A minibinder against a DUF4410 domain-containing protein

The target was a DUF4410 domain-containing protein from Pseudomonadota, possibly one domain of a longer chain.

Target sequence: MKALHPVLFFVSLLFFSTVDANEFNCVEVEIFQVDRSTIESKQDKRAATIPEESLQKLQDAVALEVPLGIQGATGARVGRESCPDATRAVIFGGVVSDFKPGSRALRYFVGFGAGAQKFAVDVYLKVKSTGEVLATGEVIDRKIGGLLGGEADKGVDDFSEKAVGFIKKSLR

The starting design was a minibinder of 77 residues: MEIEEFKYHIAKFFPKIKGNLIQLTLLAYDKKTGKLSFAVILVYDKKTGAYSAQKSSEKTDKEVMRAFKKRMKKLKQ

Computed backbone of the complex, before any changes:
Amino acid sequence: MKALHPVLFFVSLLFFSTVDANEFNCVEVEIFQVDRSTIESKQDKRAATIPEESLQKLQDAVALEVPLGIQGATGARVGRESCPDATRAVIFGGVVSDFKPGSRALRYFVGFGAGAQKFAVDVYLKVKSTGEVLATGEVIDRKIGGLLGGEADKGVDDFSEKAVGFIKKSLR
Amino acid sequence: MEIEEFKYHIAKFFPKIKGNLIQLTLLAYDKKTGKLSFAVILVYDKKTGAYSAQKSSEKTDKEVMRAFKKRMKKLKQ
Repeated sequence: MKALHPVLFFVSLLFFSTVDANEFNCVEVEIFQVDRSTIESKQDKRAATIPEESLQKLQDAVALEVPLGIQGATGARVGRESCPDATRAVIFGGVVSDFKPGSRALRYFVGFGAGAQKFAVDVYLKVKSTGEVLATGEVIDRKIGGLLGGEADKGVDDFSEKAVGFIKKSLR
Repeated sequence: MEIEEFKYHIAKFFPKIKGNLIQLTLLAYDKKTGKLSFAVILVYDKKTGAYSAQKSSEKTDKEVMRAFKKRMKKLKQ
């Protein structure tokens, strides 16, 4: 396949000149935290039910989404030597503030108007080398349904796109 | 090489695994014109845990990209 290289090369050169002015080019994604120790609210109780495997899957999905949403950026899970130049690296993480699992019971009962699934994370973006907080915010997804089920890919993709959107806006 | 048909595109997926690197290339062709609409290369490095990518265009197809990401996740397993 010879024609592929010229097309990608041309487009890459165009985007390369605009993206390489960015101070940060590597995003390390932390696993989202859940407070399982003290449960004072309905939201805390729901968040505490999230399996660690689901949080790890979401972490990986956000990391994968980084280079797709931010041209020239590398995305990785925090740890290892994923961002070797700490002066050009940021850390993205957060604490889960709400989780409403898919309403399979409502689906069986009514089939319509099943409660919107909700997943909300209070997020931060900080400079890896200094710890300086560049931005804080909240990423909310109401399509993350099936995070624990067979259609989880669709909801995880939607959340990951929103999370990377926050990162991209914060790096401007 | 694998081929999958979508509403607006015919997508060709080219996996390549060499050492610690998993590369997946997508070529998406517009079904009406037969012309290449967009292309994406995604690389995962098992040693560092890092993803990198190149896209030919900011405009892509959401259903095609969903399938593309799913295939990369499967290749990592």

All structures and effects on binding were computed, and none was measured.

The binder met the target with two strands, a loop and a helix. Its strand residues L42, Y51, A53 and K55 lay along the target helix spanning D60 to L68, and Y51 also paired, backbone to backbone, with target G75. In the loop, the backbone of K46 and K47 hydrogen-bonded to target R80. The binder's helix rested M65 and K69 on target L68 and offered lysines to target D60, E65, D157 and E161. Each trial mutated the best design so far, called the incumbent. Residues below belong to the binder unless marked as the target's.

Trial 1. G49H and A53I enlarged two small strand residues. G49 had grazed target G75, A76 and R77, and A53 had rested on target P67. Predicted binding of the mutant was greatly diminished. The model could not place it with confidence. Either larger side chain may have crowded the strand's approach to the target, and the starting design remained the incumbent.

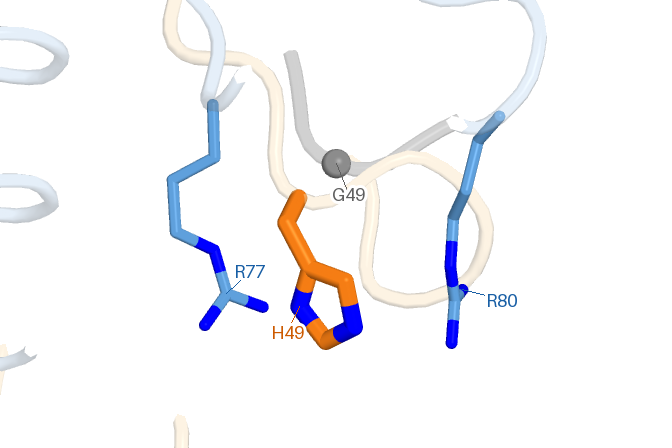
G49H laid onto the earlier pose near target R77 and R80, with the old side chain gray, the new one orange and target residues blue. These views use one predicted model apiece and draw its polar contacts as dashes; the description keeps to bonds found in a majority of the models.

Trial 2. L36Y changed a loop residue with no lasting target contact, and K69E a helix lysine that lay against target L64 and L68 and formed salt bridges with target E65 and E161. The pair was, by prediction, a heavy loser for binding. No reliable pose emerged. A negative charge between target glutamates was the likelier cause, although L36Y was not tested alone.

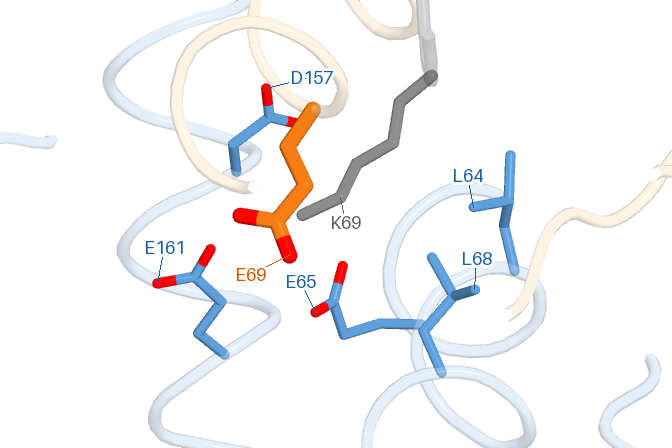
K69E laid onto the earlier pose among target L64, E65, L68, D157 and E161.

Trial 3. R66H and K76V each removed a positive side chain from the helix. R66 had leaned on target K154, and K76 had formed a salt bridge with target D60. The mutations were predicted to favor complex formation, and both were carried forward in a new incumbent. H66 lay against target D153 and K154 and hydrogen-bonded to target D157, while V76 made no lasting contact. A compact, largely neutral ring may have suited the spot beside a target lysine better than arginine did. The credit could not be divided, but the salt bridge at position 76 appeared dispensable.

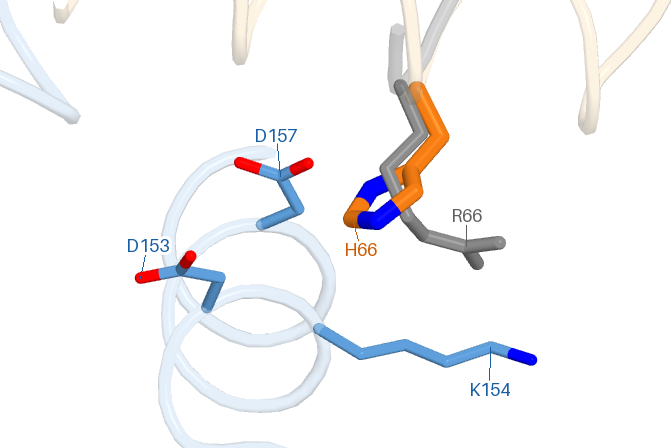
R66H beside target D153, K154 and D157.

Trial 4. Y51L and K73I introduced aliphatic side chains on the strand and helix. Y51 had hydrogen-bonded to target D60 and covered target A63, L64 and P67; K73 had touched target A61 and L64 and paired with target D157. Against the incumbent, modelled binding was far weaker. The pose shifted. L51 kept target A63, L64 and the backbone pairing but lost target D60 and P67, and I73 kept only the nonpolar contacts. New hydrogen bonds from Y44 to target E81 and from Q77 to target D60 apparently could not replace the lost ring, hydroxyl and charge.

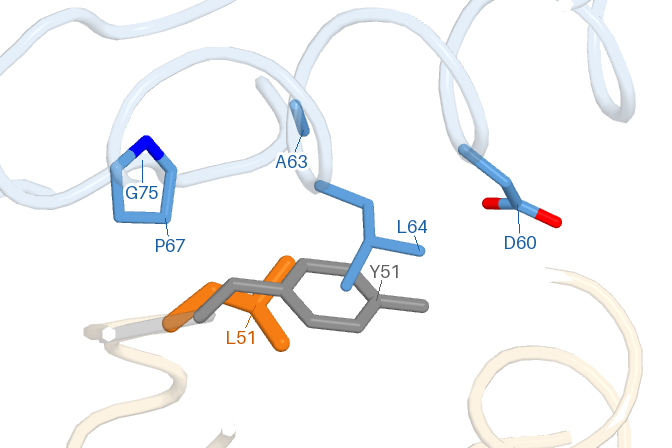
Y51L with target D60, A63, L64, P67 and G75.

Trial 5. K47D reversed the charge of a loop residue that had no steady contact in the incumbent, and Y51W enlarged the tyrosine lying across the target helix. The binder's predicted hold loosened sharply. In a shifted pose, neither new residue engaged the target, and M72 lost its contact with target L64. Tryptophan lacks the hydroxyl and may have been too broad for the site. Together with trial 4, this suggested a need for tyrosine specifically, though both trials included a second mutation.

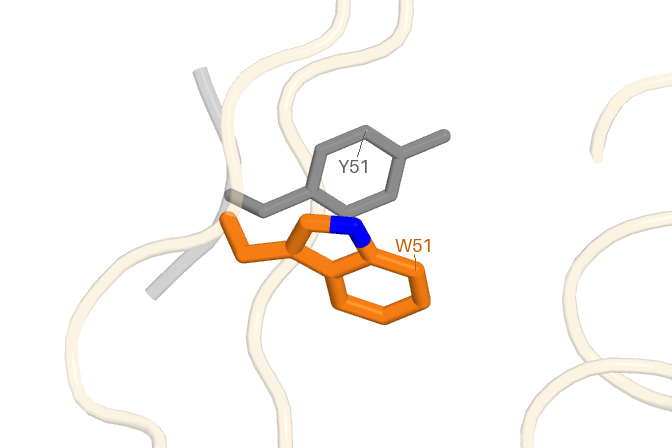
Y51W, with the old binder laid onto the new pose and no target residue near enough to draw.

Trial 6. K55P replaced a strand lysine that hydrogen-bonded to the backbone of target L68, and K73R replaced the helix lysine paired with target D157. With these in place, the binder was expected to bind worse. P55 only brushed target Q71. R73 formed salt bridges with target D153 and D157 but left target A61 and L64, while K70 came against target D153. Proline cannot donate a hydrogen bond and tends to distort strands, which, with the lost nonpolar contacts, may have outweighed the added charge pairing.

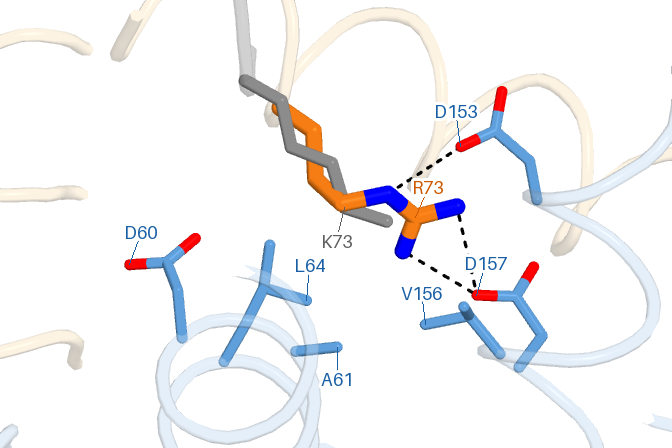
K73R with target D60, A61, L64, D153, V156 and D157.

Trial 7. A50Y enlarged a strand alanine that skimmed target T74 to A76, and K55R lengthened the donor to the backbone of target L68. Predicted binding was essentially preserved, and the incumbent stayed. Y50 spread over target T74, A76, E81, S82 and P84 and hydrogen-bonded to the backbone of target S82. R55 kept the bond to target L68 and also leaned on that residue. Elsewhere, Y44 bonded to target R80, T48 paired with the backbone of target E81, and K69 met target D157. The contacts did not explain why this broader interface brought no gain.

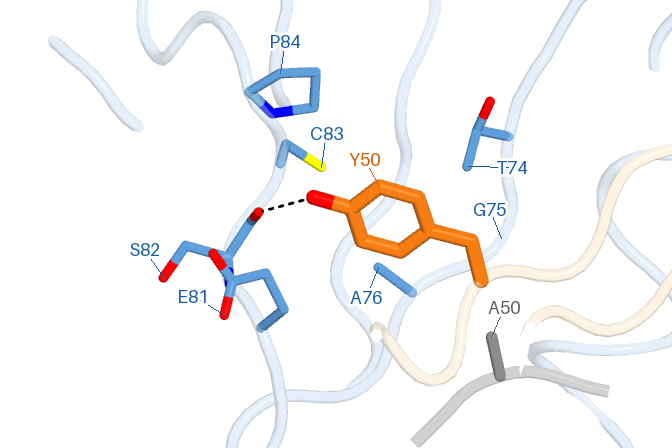
A50Y with target T74, G75, A76 and the stretch from E81 to P84.

Trial 8. T48D altered a loop threonine that grazed target E81 and S82, and A53S added a hydroxyl to the alanine on target P67. The model made this pair a clear loser for binding, by a wide margin. D48 hardly reached target S82, whereas S53 stayed on target P67 and hydrogen-bonded to its backbone. The contacts alone did not account for so large a drop. An acid near target E81, or the cost of stripping water from a hydroxyl, may have contributed.

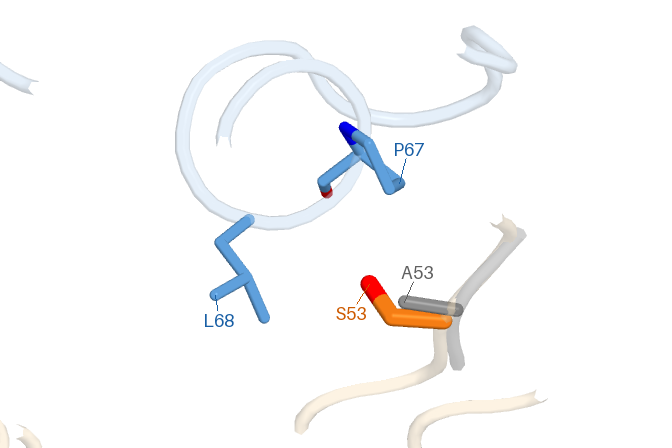
A53S beside target P67 and L68.

Trial 9. Y8N, in a loop, and S37D, in a strand, changed residues that made no persistent contact with the target. They were computed to favor complex formation, and both joined R66H and K76V in a new incumbent. Neither new side chain engaged the target, but the K47 backbone regained its bond to target R80, and K70 formed a salt bridge with target E151. The effect was presumably indirect, perhaps through the binder's own conformation, and could not be assigned to either mutation.

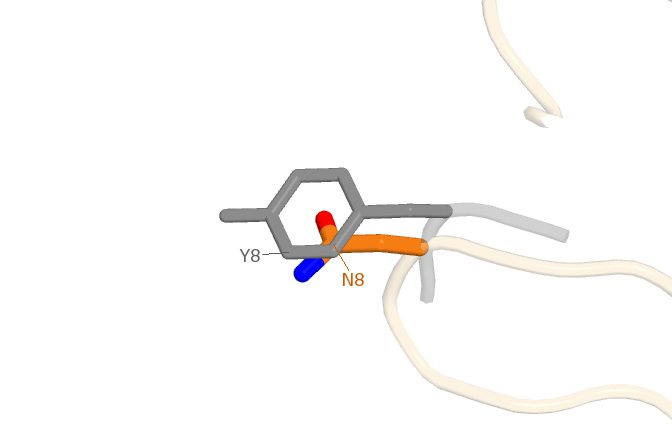
Y8N, with no target residue near enough to draw.

Trial 10. L42V shortened the strand leucine resting on target L64. K69A truncated the lysine that paired with target E65 and E161 and lay along target L68 and D157. Predicted binding was much weaker than the incumbent's, and no dependable pose was found. Both mutations probably left gaps over the target's leucines, and alanine also left the target glutamates without this partner. As in trial 2, replacing K69 accompanied a severe loss.

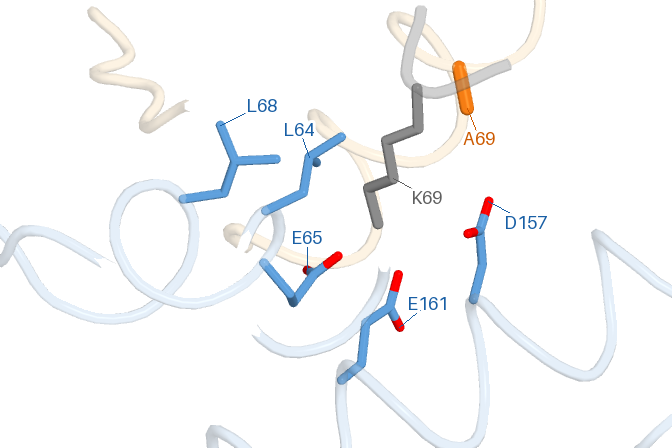
K69A laid onto the earlier pose among target L64, E65, L68, D157 and E161.

Trial 11. K55F replaced the donor to the backbone of target L68. H66E replaced the histidine that touched target D153 and K154 and bonded to target D157. The modelled hold on the target loosened greatly, leaving no trustworthy pose. Phenylalanine, like proline and unlike arginine, could not supply the hydrogen bond at position 55. Glutamate at position 66 would have faced target aspartates, probably offsetting any attraction to target K154.

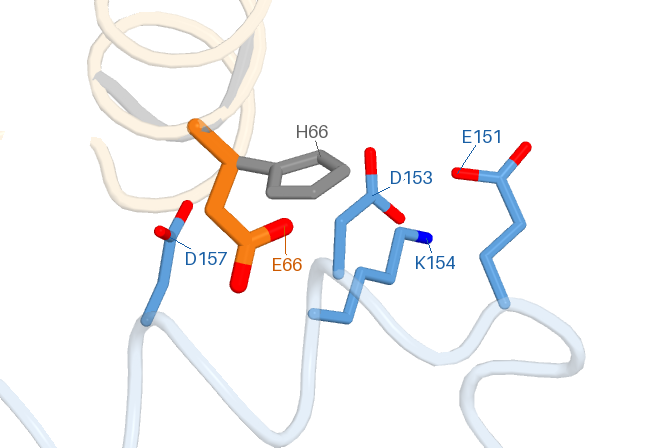
H66E laid onto the earlier pose near target E151, D153, K154 and D157.

Trial 12. V40I enlarged a strand valine at the edge of target L68, and M65S shrank the helix methionine resting on that leucine. The binder was expected to bind far worse. I40 still only skimmed target L68, and S65 no longer engaged the target. The bonds from K46 and K47 to target R80 and the salt bridge from K70 to target E151 also disappeared. Serine was probably too short and polar to cover the leucine, and the extra carbon at position 40 did not fill in.

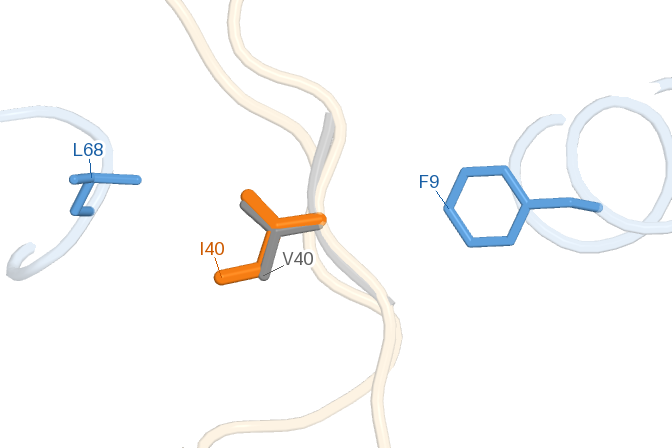
V40I near target F9 and L68, with the old binder laid onto the new pose.

Trial 13. L42N put a polar amide in place of the leucine on target L64, and S52I enlarged a strand serine in faint contact with target P67. The mutant's computed binding was severely diminished, and its placement was uncertain. Asparagine is close to leucine in size but a poor partner for a hydrocarbon surface. That mismatch was a plausible cause, though crowding by I52 could not be excluded.

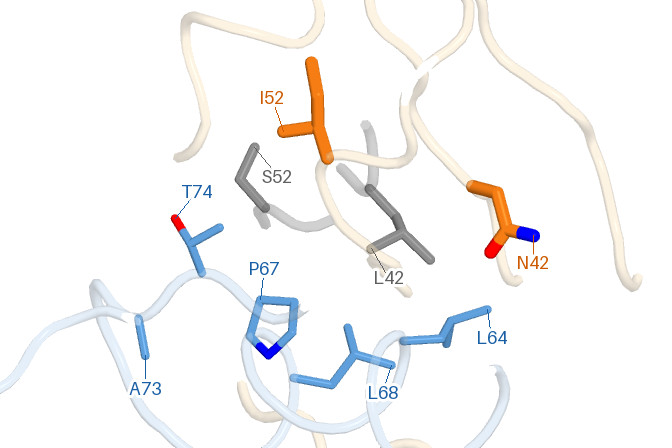
L42N and S52I laid onto the earlier pose near target L64, P67, L68, A73 and T74.

Trial 14. L42S shrank the residue on target L64, while A53L enlarged the one on target P67. The prediction marked the pair as a heavy loser for binding. Again the model settled on no credible pose. Valine, asparagine and serine at position 42 had now all shared this result, each with a different companion, suggesting that target L64 needed the full nonpolar reach of leucine.

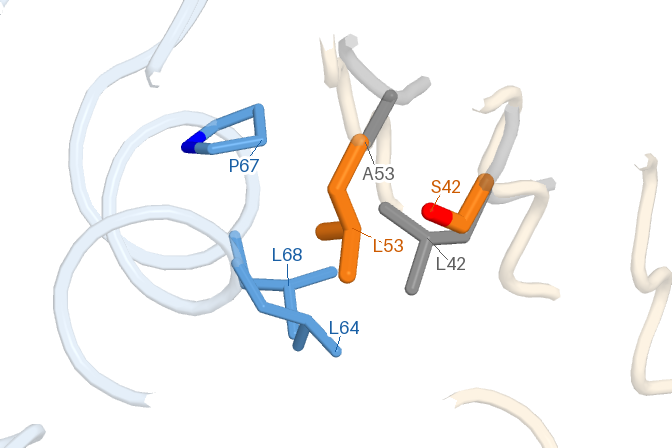
A53L and L42S laid onto the earlier pose near target L64, P67 and L68.

Trial 15. A53L, over target P67, was now combined with K73H, at the lysine that touched target A61 and paired with target D157. These mutations were predicted to disfavor complex formation. L53 reached target P67 and L68, while H73 lay on target D60, A61 and L64 and hydrogen-bonded to target D60. The salt bridge was gone, as were the bonds from K46 and K47 to target R80 and from K55 to target L68. Leucine may have pushed the strand outward. The loss was milder than in trial 14, which further implicated L42S there.

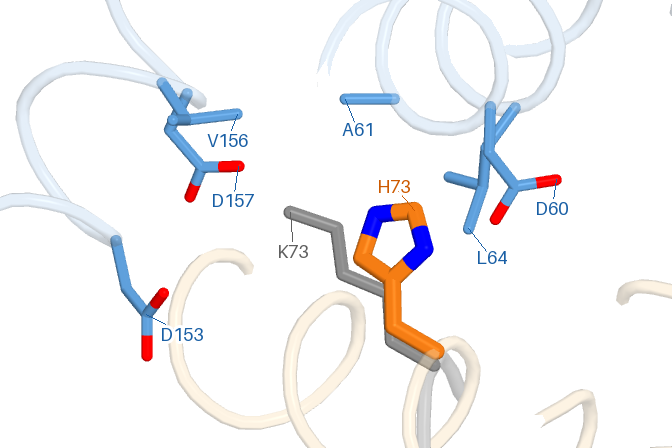
K73H with target D60, A61, L64, D153, V156 and D157.

Trial 16. A50S and S52L changed the strand residues flanking Y51. A50 had skimmed target T74 to A76 and S82, and S52 had grazed target P67. Modelled binding was weaker than the incumbent's. S50 met target A76, L52 met target T74, and Y44 bonded to target R77. However, K46 and K47 released target R80, and K62 lost a salt bridge with target D158. Since position 50 had accommodated tyrosine, bulk at position 52 was the likelier disturbance, though this was not isolated.

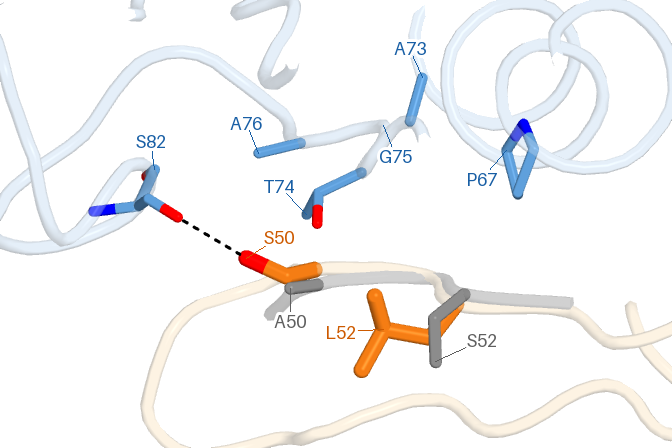
A50S and S52L with target P67, A73 to A76 and S82.

Trial 17. T48E changed the loop residue whose backbone now bonded to target S82, and M65W enlarged the methionine on target L68. The predicted hold loosened. E48 lost its bond and lay against target E81, while W65 stayed on target L68. Y44 gained a bond to target R77, but the salt bridges from K62 to target D158 and from K70 to target E151 were lost. As in trial 8, an acid near target E81 may have been repelled, and the rigid indole may have nudged the binder's helix.

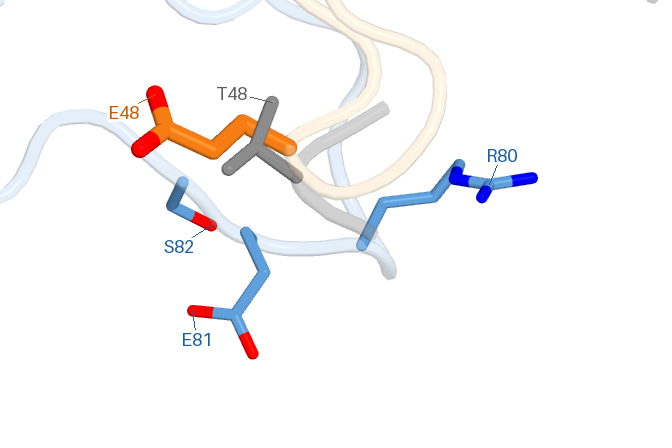
T48E beside target R80, E81 and S82.

Trial 18. A50L and H66L placed leucines at the alanine skimming the target strand and at the histidine bonded to target D157. With both in place, the binder was expected to bind worse. L50 touched target S82, and L66 touched target K154 and D157 without a hydrogen bond. The loop lost its backbone bonds from K46 and K47 to target R80 and from T48 to target S82. Nonpolar contact seemed a poor exchange for these polar links.

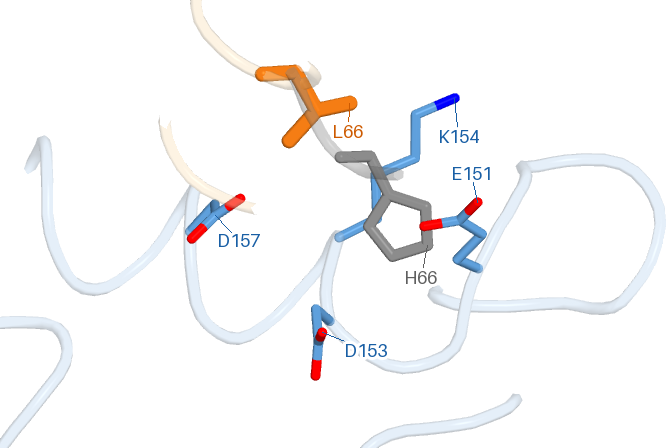
H66L with target E151, D153, K154 and D157.

The best design overall was that of trial 9, which carried Y8N, S37D, R66H and K76V. It was predicted to bind better than the starting design, with a confidently modelled interface.

Final sequence: MEIEEFKNHIAKFFPKIKGNLIQLTLLAYDKKTGKLDFAVILVYDKKTGAYSAQKSSEKTDKEVMHAFKKRMKKLVQ

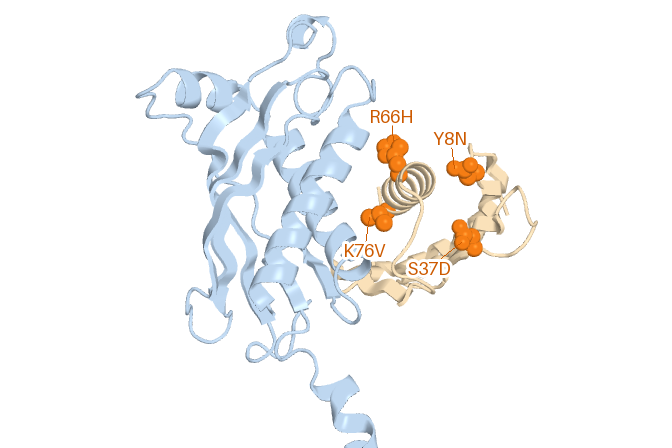
The final complex, with the target pale blue, the binder pale orange and side chains that differ from the start as orange spheres.

Because mutations came in pairs, the preferences at single positions remained inferences. The predictions favored a close nonpolar fit over target L64, P67 and L68, supplied by leucine at binder position 42, alanine at 53 and methionine at 65. They favored tyrosine at 51, whose ring covered the target helix, whose hydroxyl reached target D60 and whose backbone paired with target G75. Position 55 suited a long donor, lysine or arginine, for the backbone of target L68.

Around this core, the predictions favored lysines at 62, 69, 70 and 73 facing the target's acidic surface, with K69 reaching both target E65 and E161. They also favored histidine at 66 beside target K154 and D157, and a loop at 46 to 48 whose backbone could meet target R80 and S82. They disfavored acids at 48, 66 and 69, smaller or polar residues at 42 and 65, and added bulk at 52 and 53. Extra contacts alone did not ensure stronger predicted binding.